Nanobody substitutions against a DUF4143 domain

The target is a bacterial DUF4143 domain-containing protein, possibly a single domain of it: MRNRSGFIVGIEVKASATVTTADFKGLHKLAAACKSRFSIGLVLYDHDKIIPFGDRLYAAPVSAIWH

The starting nanobody, numbered sequentially along its chain, is: QVQLQESGGGLVQAGGSLRLSCTTSGLTSGLIAVSWFRQAPGEEREFVGAIIKVIDRTDYADSVKGRFTISRDNAKNTFYLQMNSLKTEDTAVYYCAAIRLPGYTGFYEPDYWGQGTQVTVSS

A model of the two together, with the target as the first chain:
Amino acid sequence: MRNRSGFIVGIEVKASATVTTADFKGLHKLAAACKSRFSIGLVLYDHDKIIPFGDRLYAAPVSAIWH
Amino acid sequence: QVQLQESGGGLVQAGGSLRLSCTTSGLTSGLIAVSWFRQAPGEEREFVGAIIKVIDRTDYADSVKGRFTISRDNAKNTFYLQMNSLKTEDTAVYYCAAIRLPGYTGFYEPDYWGQGTQVTVSS
């Protein structure tokens, strides 16, 4: 039987107000290795917007951890 | 001083509903996600669902999708698991668990866990 025994979040921290698709390359590779246990990948950056970058990948404000 | 406390478990008939609460303390900063797991006797602990707080998104195991809903009350630092249409196979100890902000890039699993609350679904 398949059980989903894990919950994994990939995180990249970027000291910049801009993100590009290149910033997610490491998270893509790690997500593939984790398969079904992977939930979401985040680039935490220095800006105010949450921006989707494809399936289950987001740029999110580092300030959002204070909410 | 990080603490997670589950509450709201109990005995309920199949088809019924329960709402579990997970109250967090010492996690006012750096909280990335809160997740729910469950473990039935003799089985491995399994993922039920999670809320990724920083983007306000939820993720659910296929076995509970459409029946269980995770929400939060920001003012109370409390996360809820609303369980509807309960089945006897939902009988388990339910745990909440949390991921805090890491210091660097990586993969993160929950590293703070509550003590669990029993849910028993009778037929």

Nothing here has been measured, and all structures and effects on binding are computed predictions.

The first mutant changes nanobody isoleucine 52 to tryptophan and isoleucine 99 to lysine. Both isoleucines lie against target Phe7, with Ile52 also reaching Ile40 and Ile99 reaching Val9. The calculation disfavors the pair, and the starting design remains the reference. No reliable pose emerges, perhaps because this hydrophobic patch cannot accept the bulk, the charge or both.

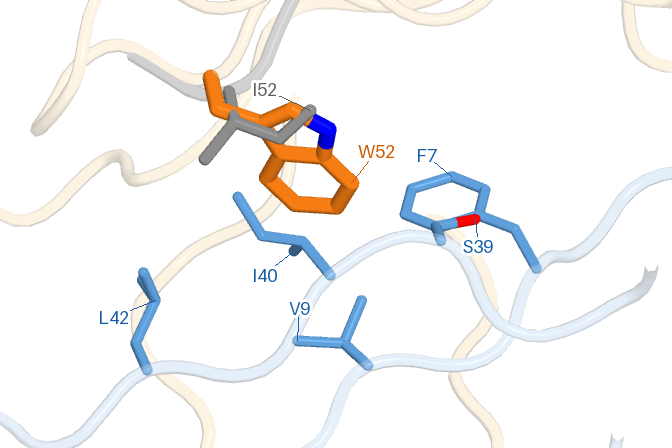
Isoleucine 52 to tryptophan near target Phe7 and Ile40, with the old side chain gray, the new one orange and the target blue. Here and below, any dashes link polar atoms that lie close in one sampled model; the text follows the consensus of the predictions, so the two can differ.

In CDR3, the next mutant takes glycine 106 to arginine, phenylalanine 107 to tyrosine and tyrosine 108 to phenylalanine. Gly106 and Tyr108 hydrogen-bond backbone to backbone with target Ile11 and Val9, while Phe107 covers target Ile8, Gly10, Leu30 and Cys34. The calculation is indifferent, so the reference stays. The backbone bonds survive. Arg106 forms a salt bridge with target Glu12, possibly offset by looser packing at 105 and 107.

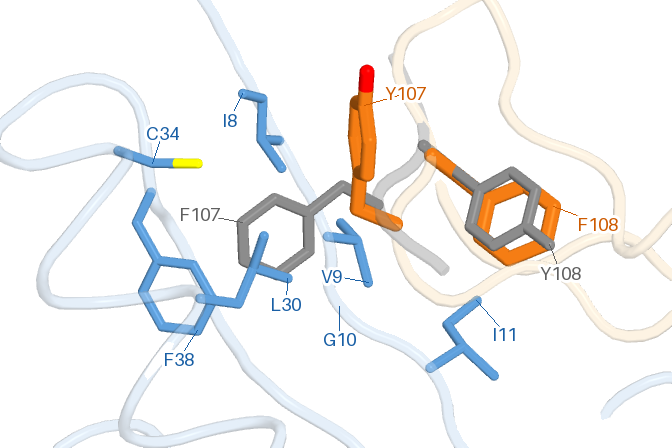
Phenylalanine 107 to tyrosine and tyrosine 108 to phenylalanine beside target Ile8, Val9, Ile11 and Leu30.

Lysine 53 to glutamine comes with threonine 105 to lysine and tyrosine 108 to tryptophan. The old residues touch target His67, Glu12 and Val9/Ile11, respectively. Neither favored nor disfavored, the mutant is set aside. Gln53 bonds to the target's Ala64 backbone, Lys105 rests on Glu12 without the threonine's hydrogen bond, and Trp108 keeps the tyrosine's contacts, suggesting room for a larger ring.

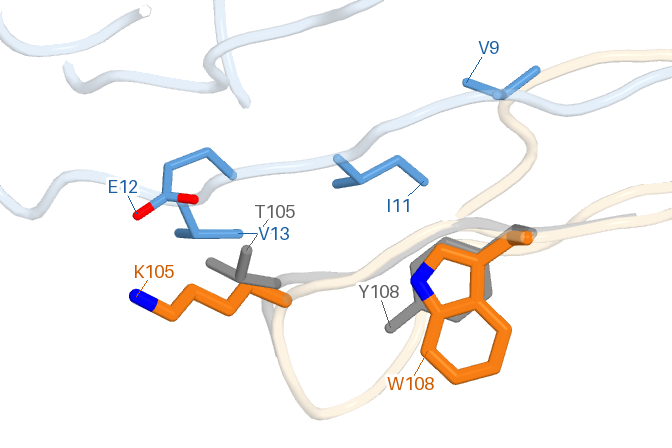
Tyrosine 108 to tryptophan and threonine 105 to lysine along target Val9, Ile11 and Glu12.

Another mutant combines isoleucine 55 to threonine, tyrosine 104 to threonine and glycine 106 to glutamine. Ile55 in CDR2 sits among target Ile40, Leu42, Ile50 and Tyr58, while Tyr104 grazes Ile11 and Gly106 bonds to its backbone. The calculation sees little difference, and the reference holds. Thr55 and Thr104 make little or no contact, but Gln106 hydrogen-bonds to target Glu12 and nanobody Arg57 reaches Tyr58, which may compensate.

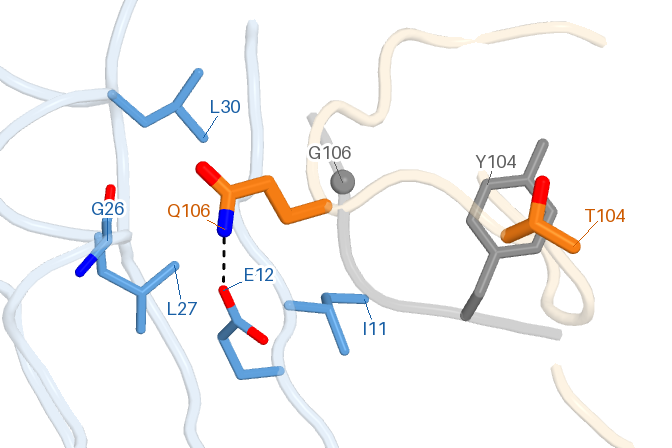
Glycine 106 to glutamine and tyrosine 104 to threonine near target Ile11 and Glu12.

Isoleucine 55 to alanine shortens the same side chain, paired with proline 102 to valine at a CDR3 residue resting on target Ile11. This mutant is favored and becomes the reference. Ala55 only skims its patch and Val102 has no lasting contact, but nanobody Arg57 now lies against target Ile40 and Tyr58, and Lys53 bonds to the Ala64 backbone. The smaller residue may let CDR2 settle differently, though neither substitution is tested alone.

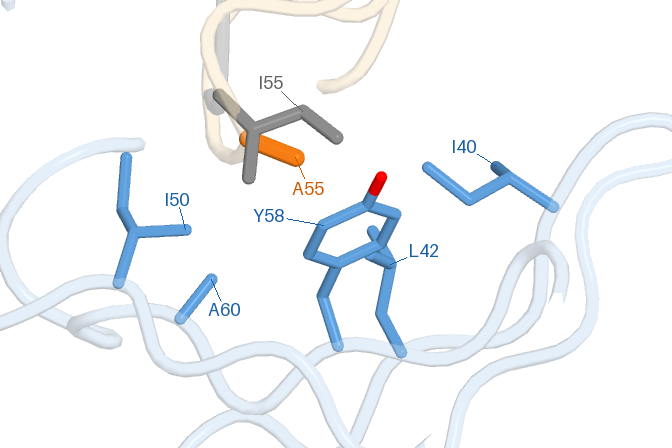
Isoleucine 55 to alanine among target Ile40, Leu42, Ile50 and Tyr58.

Threonine 28 to glycine and serine 29 to glycine alter CDR1 residues near target Trp66, while alanine 55 to isoleucine replaces a light contact around Ile40 and Leu42. The calculation disfavors the combination, which is dropped. Ile55 regains its old packing, but nanobody Arg57 leaves target Ile40. That exchange may be costly, as may a more flexible CDR1.

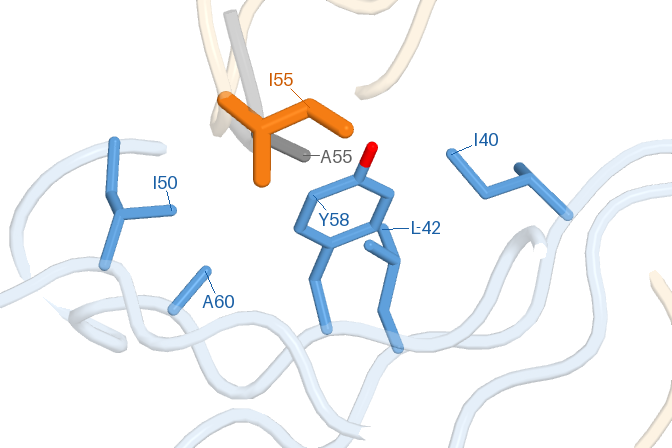
Alanine 55 to isoleucine facing target Ile40, Leu42, Ile50 and Tyr58.

Lysine 53 to arginine is tried with phenylalanine 107 to proline. Lys53 bonds to the target's Ala64 backbone, and Phe107 contacts Ile8 and Leu30. Both are carried forward, as the calculation favors the pair. Arg53 uses its branched, hydrogen-rich tip to bond to the backbones of target Ala64 and His67. Pro107 retains only Leu30 but may stiffen the loop.

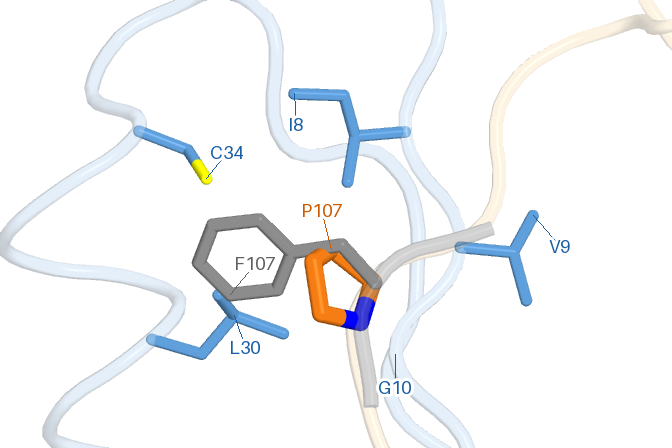
Phenylalanine 107 to proline near target Ile8 and Leu30.

In CDR1, serine 29 to methionine and leucine 31 to methionine replace residues that brush the target around Ile65 and Trp66. The result is a tie, leaving the reference in place. Met29 settles against Trp66 and Met31 stays marginal, so extra contact at this edge seems worth little.

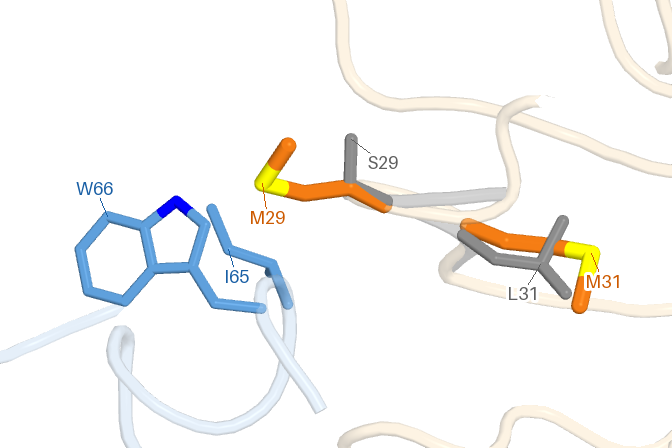
Serine 29 to methionine and leucine 31 to methionine beside target Ile65 and Trp66.

The following mutant carries leucine 31 to isoleucine, leucine 101 to tyrosine and threonine 105 to aspartate. Both leucines graze target Ile65, Leu101 also skims Ile11 and Leu44, and Thr105 lies against Glu12. Favored by the calculation, it takes over as the reference. Tyr101 spans target Ile11, Val13 and Ile65, Asp105 hydrogen-bonds to the Val13 backbone, and Ile31 stays peripheral. The ring's fuller coverage of this hydrophobic surface is a plausible contributor.

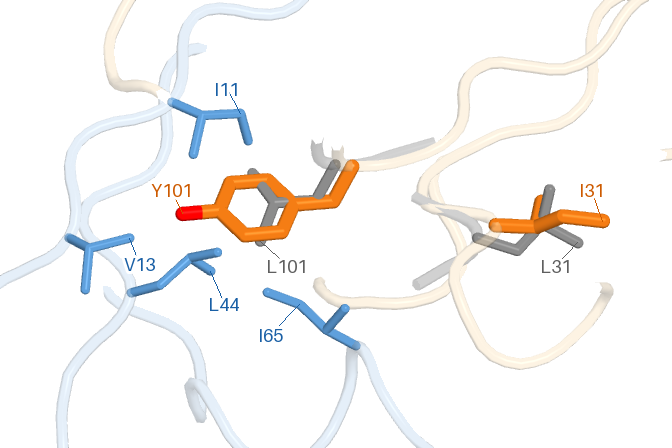
Leucine 101 to tyrosine and leucine 31 to isoleucine near target Ile11, Val13 and Ile65.

Isoleucine 52 to methionine is paired with aspartate 59 to leucine. Ile52 contacts target Phe7 and Ile40, while Asp59 makes a salt bridge with Arg4 and a hydrogen bond with Ser39. The pair is disfavored and not kept. Met52 trades Phe7 for Val9, and Leu59 merely touches Ile40, probably a poor return for the lost polar bonds.

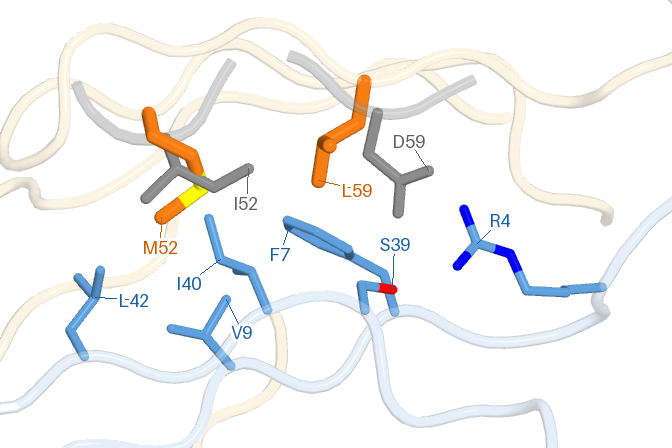
Isoleucine 52 to methionine and aspartate 59 to leucine near target Arg4, Phe7, Ser39 and Ile40.

Next come glycine 30 to serine, isoleucine 32 to valine and isoleucine 99 to valine. Gly30 and Ile32 sit lightly by target Ile65, and Ile99 meets Phe7 and Val9. The calculation strongly disfavors this mutant, and it is discarded. Val32 gains target Ile11, but Val99 loses Val9, and nanobody residues 52, 55 and 57 shed contacts. The binder may shift as a whole, though the local changes hardly explain so large a penalty.

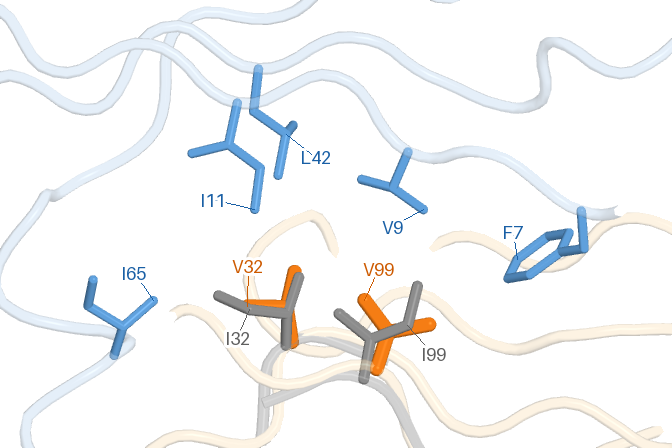
Isoleucine 32 to valine and isoleucine 99 to valine near target Phe7, Val9 and Ile11.

Isoleucine 99 to leucine, over target Phe7 and Val9, accompanies glycine 106 to histidine, at the backbone bond to Ile11. These are disfavored, so the reference stands. Both positions keep their contacts, but nanobody Asp105 now lies close to target Glu12, and the like charges may repel.

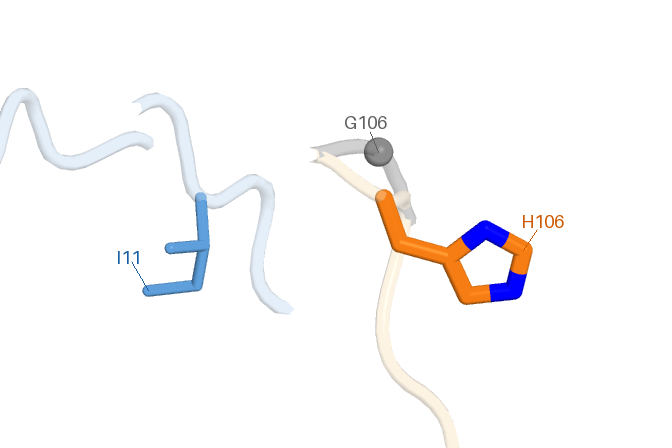
Glycine 106 to histidine beside target Ile11.

Isoleucine 99 to threonine and proline 107 to glycine remove bulk facing target Phe7, Val9 and Leu30. The calculation has no clear preference, and the reference is retained. Both new residues make only faint contact, while nanobody Ile32 picks up target Val9, perhaps covering part of the loss.

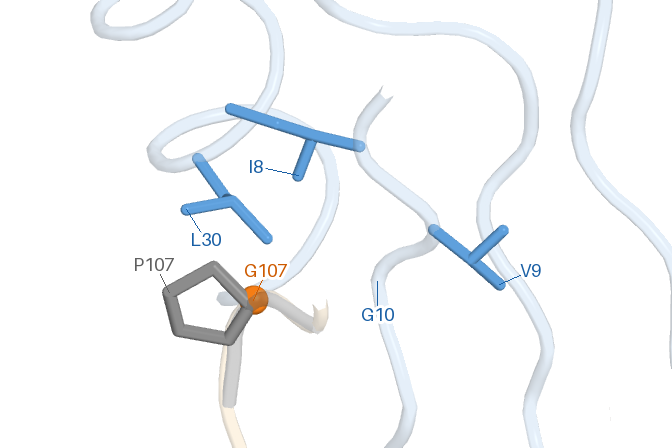
Proline 107 to glycine near target Ile8, Val9, Gly10 and Leu30.

Alanine 55 to isoleucine is now combined with glycine 106 to tyrosine. Ala55 touches target Leu42, and Gly106 bonds to the Ile11 backbone. Disfavored by the calculation, the pair is left behind. Tyr106 adds no contact, and Ile55 again fills its patch while nanobody Arg57 loses target Ile40, suggesting that the two compete for space.

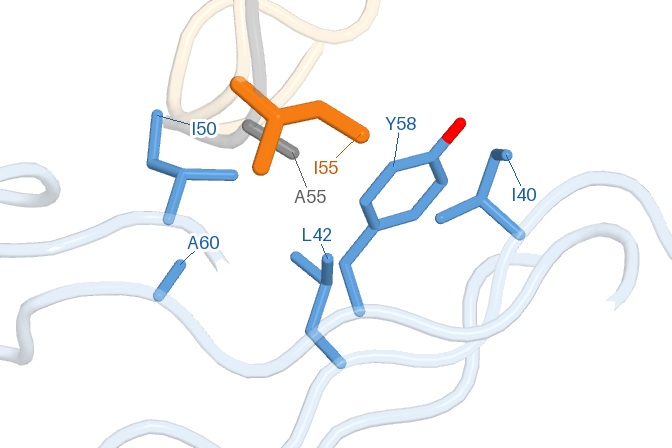
Alanine 55 to isoleucine against target Ile40, Leu42, Ile50 and Tyr58.

Serine 29 to tyrosine and tyrosine 104 to phenylalanine affect a residue skimming target Ile65 and Trp66 and another with no persistent contact. The calculation is neutral, and neither is adopted. Tyr29 only grazes target Trp66 and Phe104 Ile11, so both are probably too peripheral to matter.

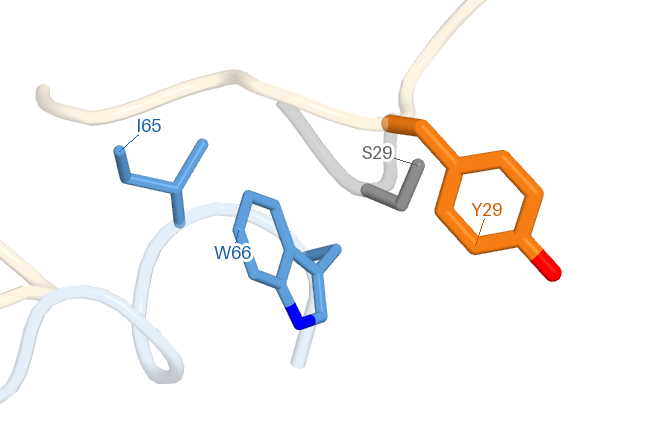
Serine 29 to tyrosine near target Ile65 and Trp66.

Aspartate 105 to phenylalanine joins tyrosine 108 to isoleucine. Asp105 touches target Glu12 and bonds to the Val13 backbone, while Tyr108 bonds to Val9 and covers Ile11. This mutant is heavily disfavored and goes no further. Ile108 keeps both contacts, but Phe105 touches Val13 without a hydrogen bond, and nanobody Tyr101 loses Val13. Crowding there and the missing ring at 108 may both contribute.

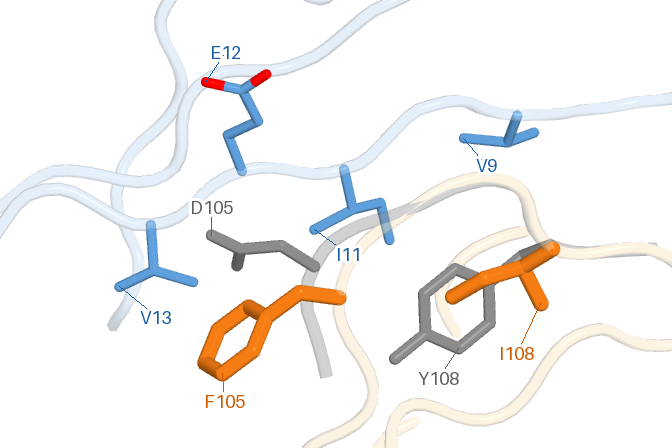
Tyrosine 108 to isoleucine and aspartate 105 to phenylalanine along target Val9, Ile11 and Val13.

Isoleucine 31 to valine, at the fringe of target Ile65, is tested with tyrosine 108 to arginine, over Val9 and Ile11. The calculation disfavors them, leaving the reference unchanged. Val31 remains marginal. Arg108 keeps the backbone bond but no longer covers Ile11, the likelier source of the penalty.

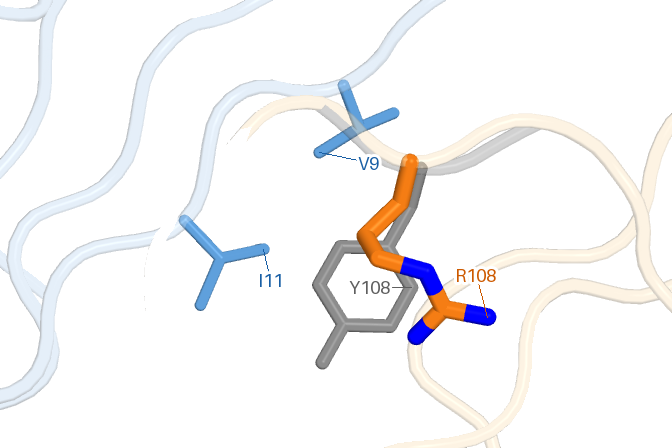
Tyrosine 108 to arginine beside target Val9 and Ile11.

A further mutant changes arginine 53 to lysine, aspartate 105 to threonine and tyrosine 108 to glycine. The old residues bond to the target backbone at Ala64/His67, Val13 and Val9, respectively. It is disfavored and not carried forward. Lys53 bonds to target Ile65 and His67, Thr105 loses the hydrogen bond, and Gly108 leaves Ile11 uncovered, again consistent with a preference for a ring.

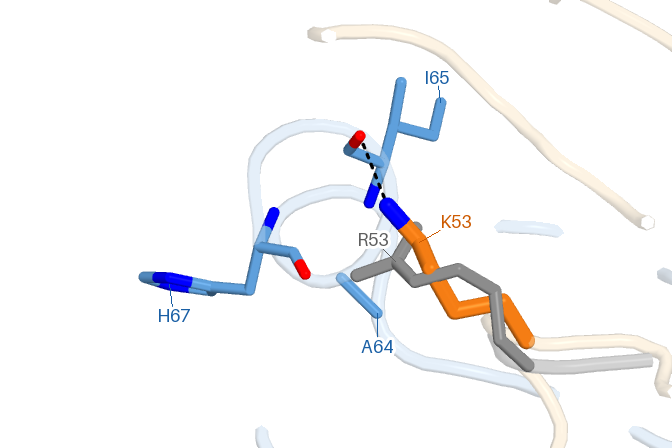
Arginine 53 to lysine near target Ala64, Ile65 and His67.

Alanine 33 to threonine and alanine 50 to threonine enlarge residues that both touch target Phe7. The calculation disfavors the pair, and the alanines stay. Thr50 still meets Phe7, but Thr33 only skims it, and nanobody Ser35 and Ile52 lose it. The branched side chains probably crowd the pocket for this ring.

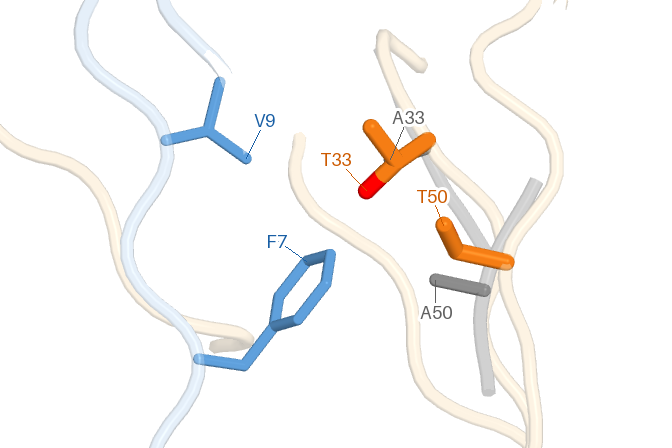
Alanine 50 to threonine and alanine 33 to threonine around target Phe7 and Val9.

The best design, strongly favored over the start and with a confidently predicted interface, carries Ile31, Arg53, Ala55, Tyr101, Val102, Asp105 and Pro107: QVQLQESGGGLVQAGGSLRLSCTTSGLTSGIIAVSWFRQAPGEEREFVGAIIRVADRTDYADSVKGRFTISRDNAKNTFYLQMNSLKTEDTAVYYCAAIRYVGYDGPYEPDYWGQGTQVTVSS

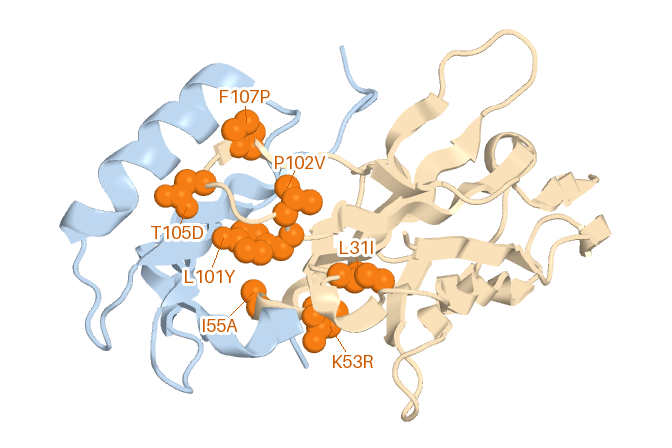
The final complex, with the target pale blue, the nanobody pale orange and side chains that differ from the start as orange spheres.

The predictions favor a snug, largely hydrophobic pocket for target Phe7, lined by nanobody Ala33, Ser35, Phe37, Phe47, Ala50, Ile52, Ile99 and Pro110. They also favor CDR3 pairing with the target strand through the backbones of 106 and 108, with aromatic side chains at 101 and 108 covering target Ile11. In CDR2, the preferred arrangement has Arg53 bonding to the target's C-terminal backbone, a small residue at 55 beside Arg57, and Asp59 facing target Arg4.

Mutants that enlarge the Phe7 pocket residues, restore isoleucine at 55, place a ring at 106, or remove Asp59 or the ring at 108 are disfavored, while positions 29 and 104 appear tolerant. Since every mutant combines substitutions, these single-position preferences remain inferences.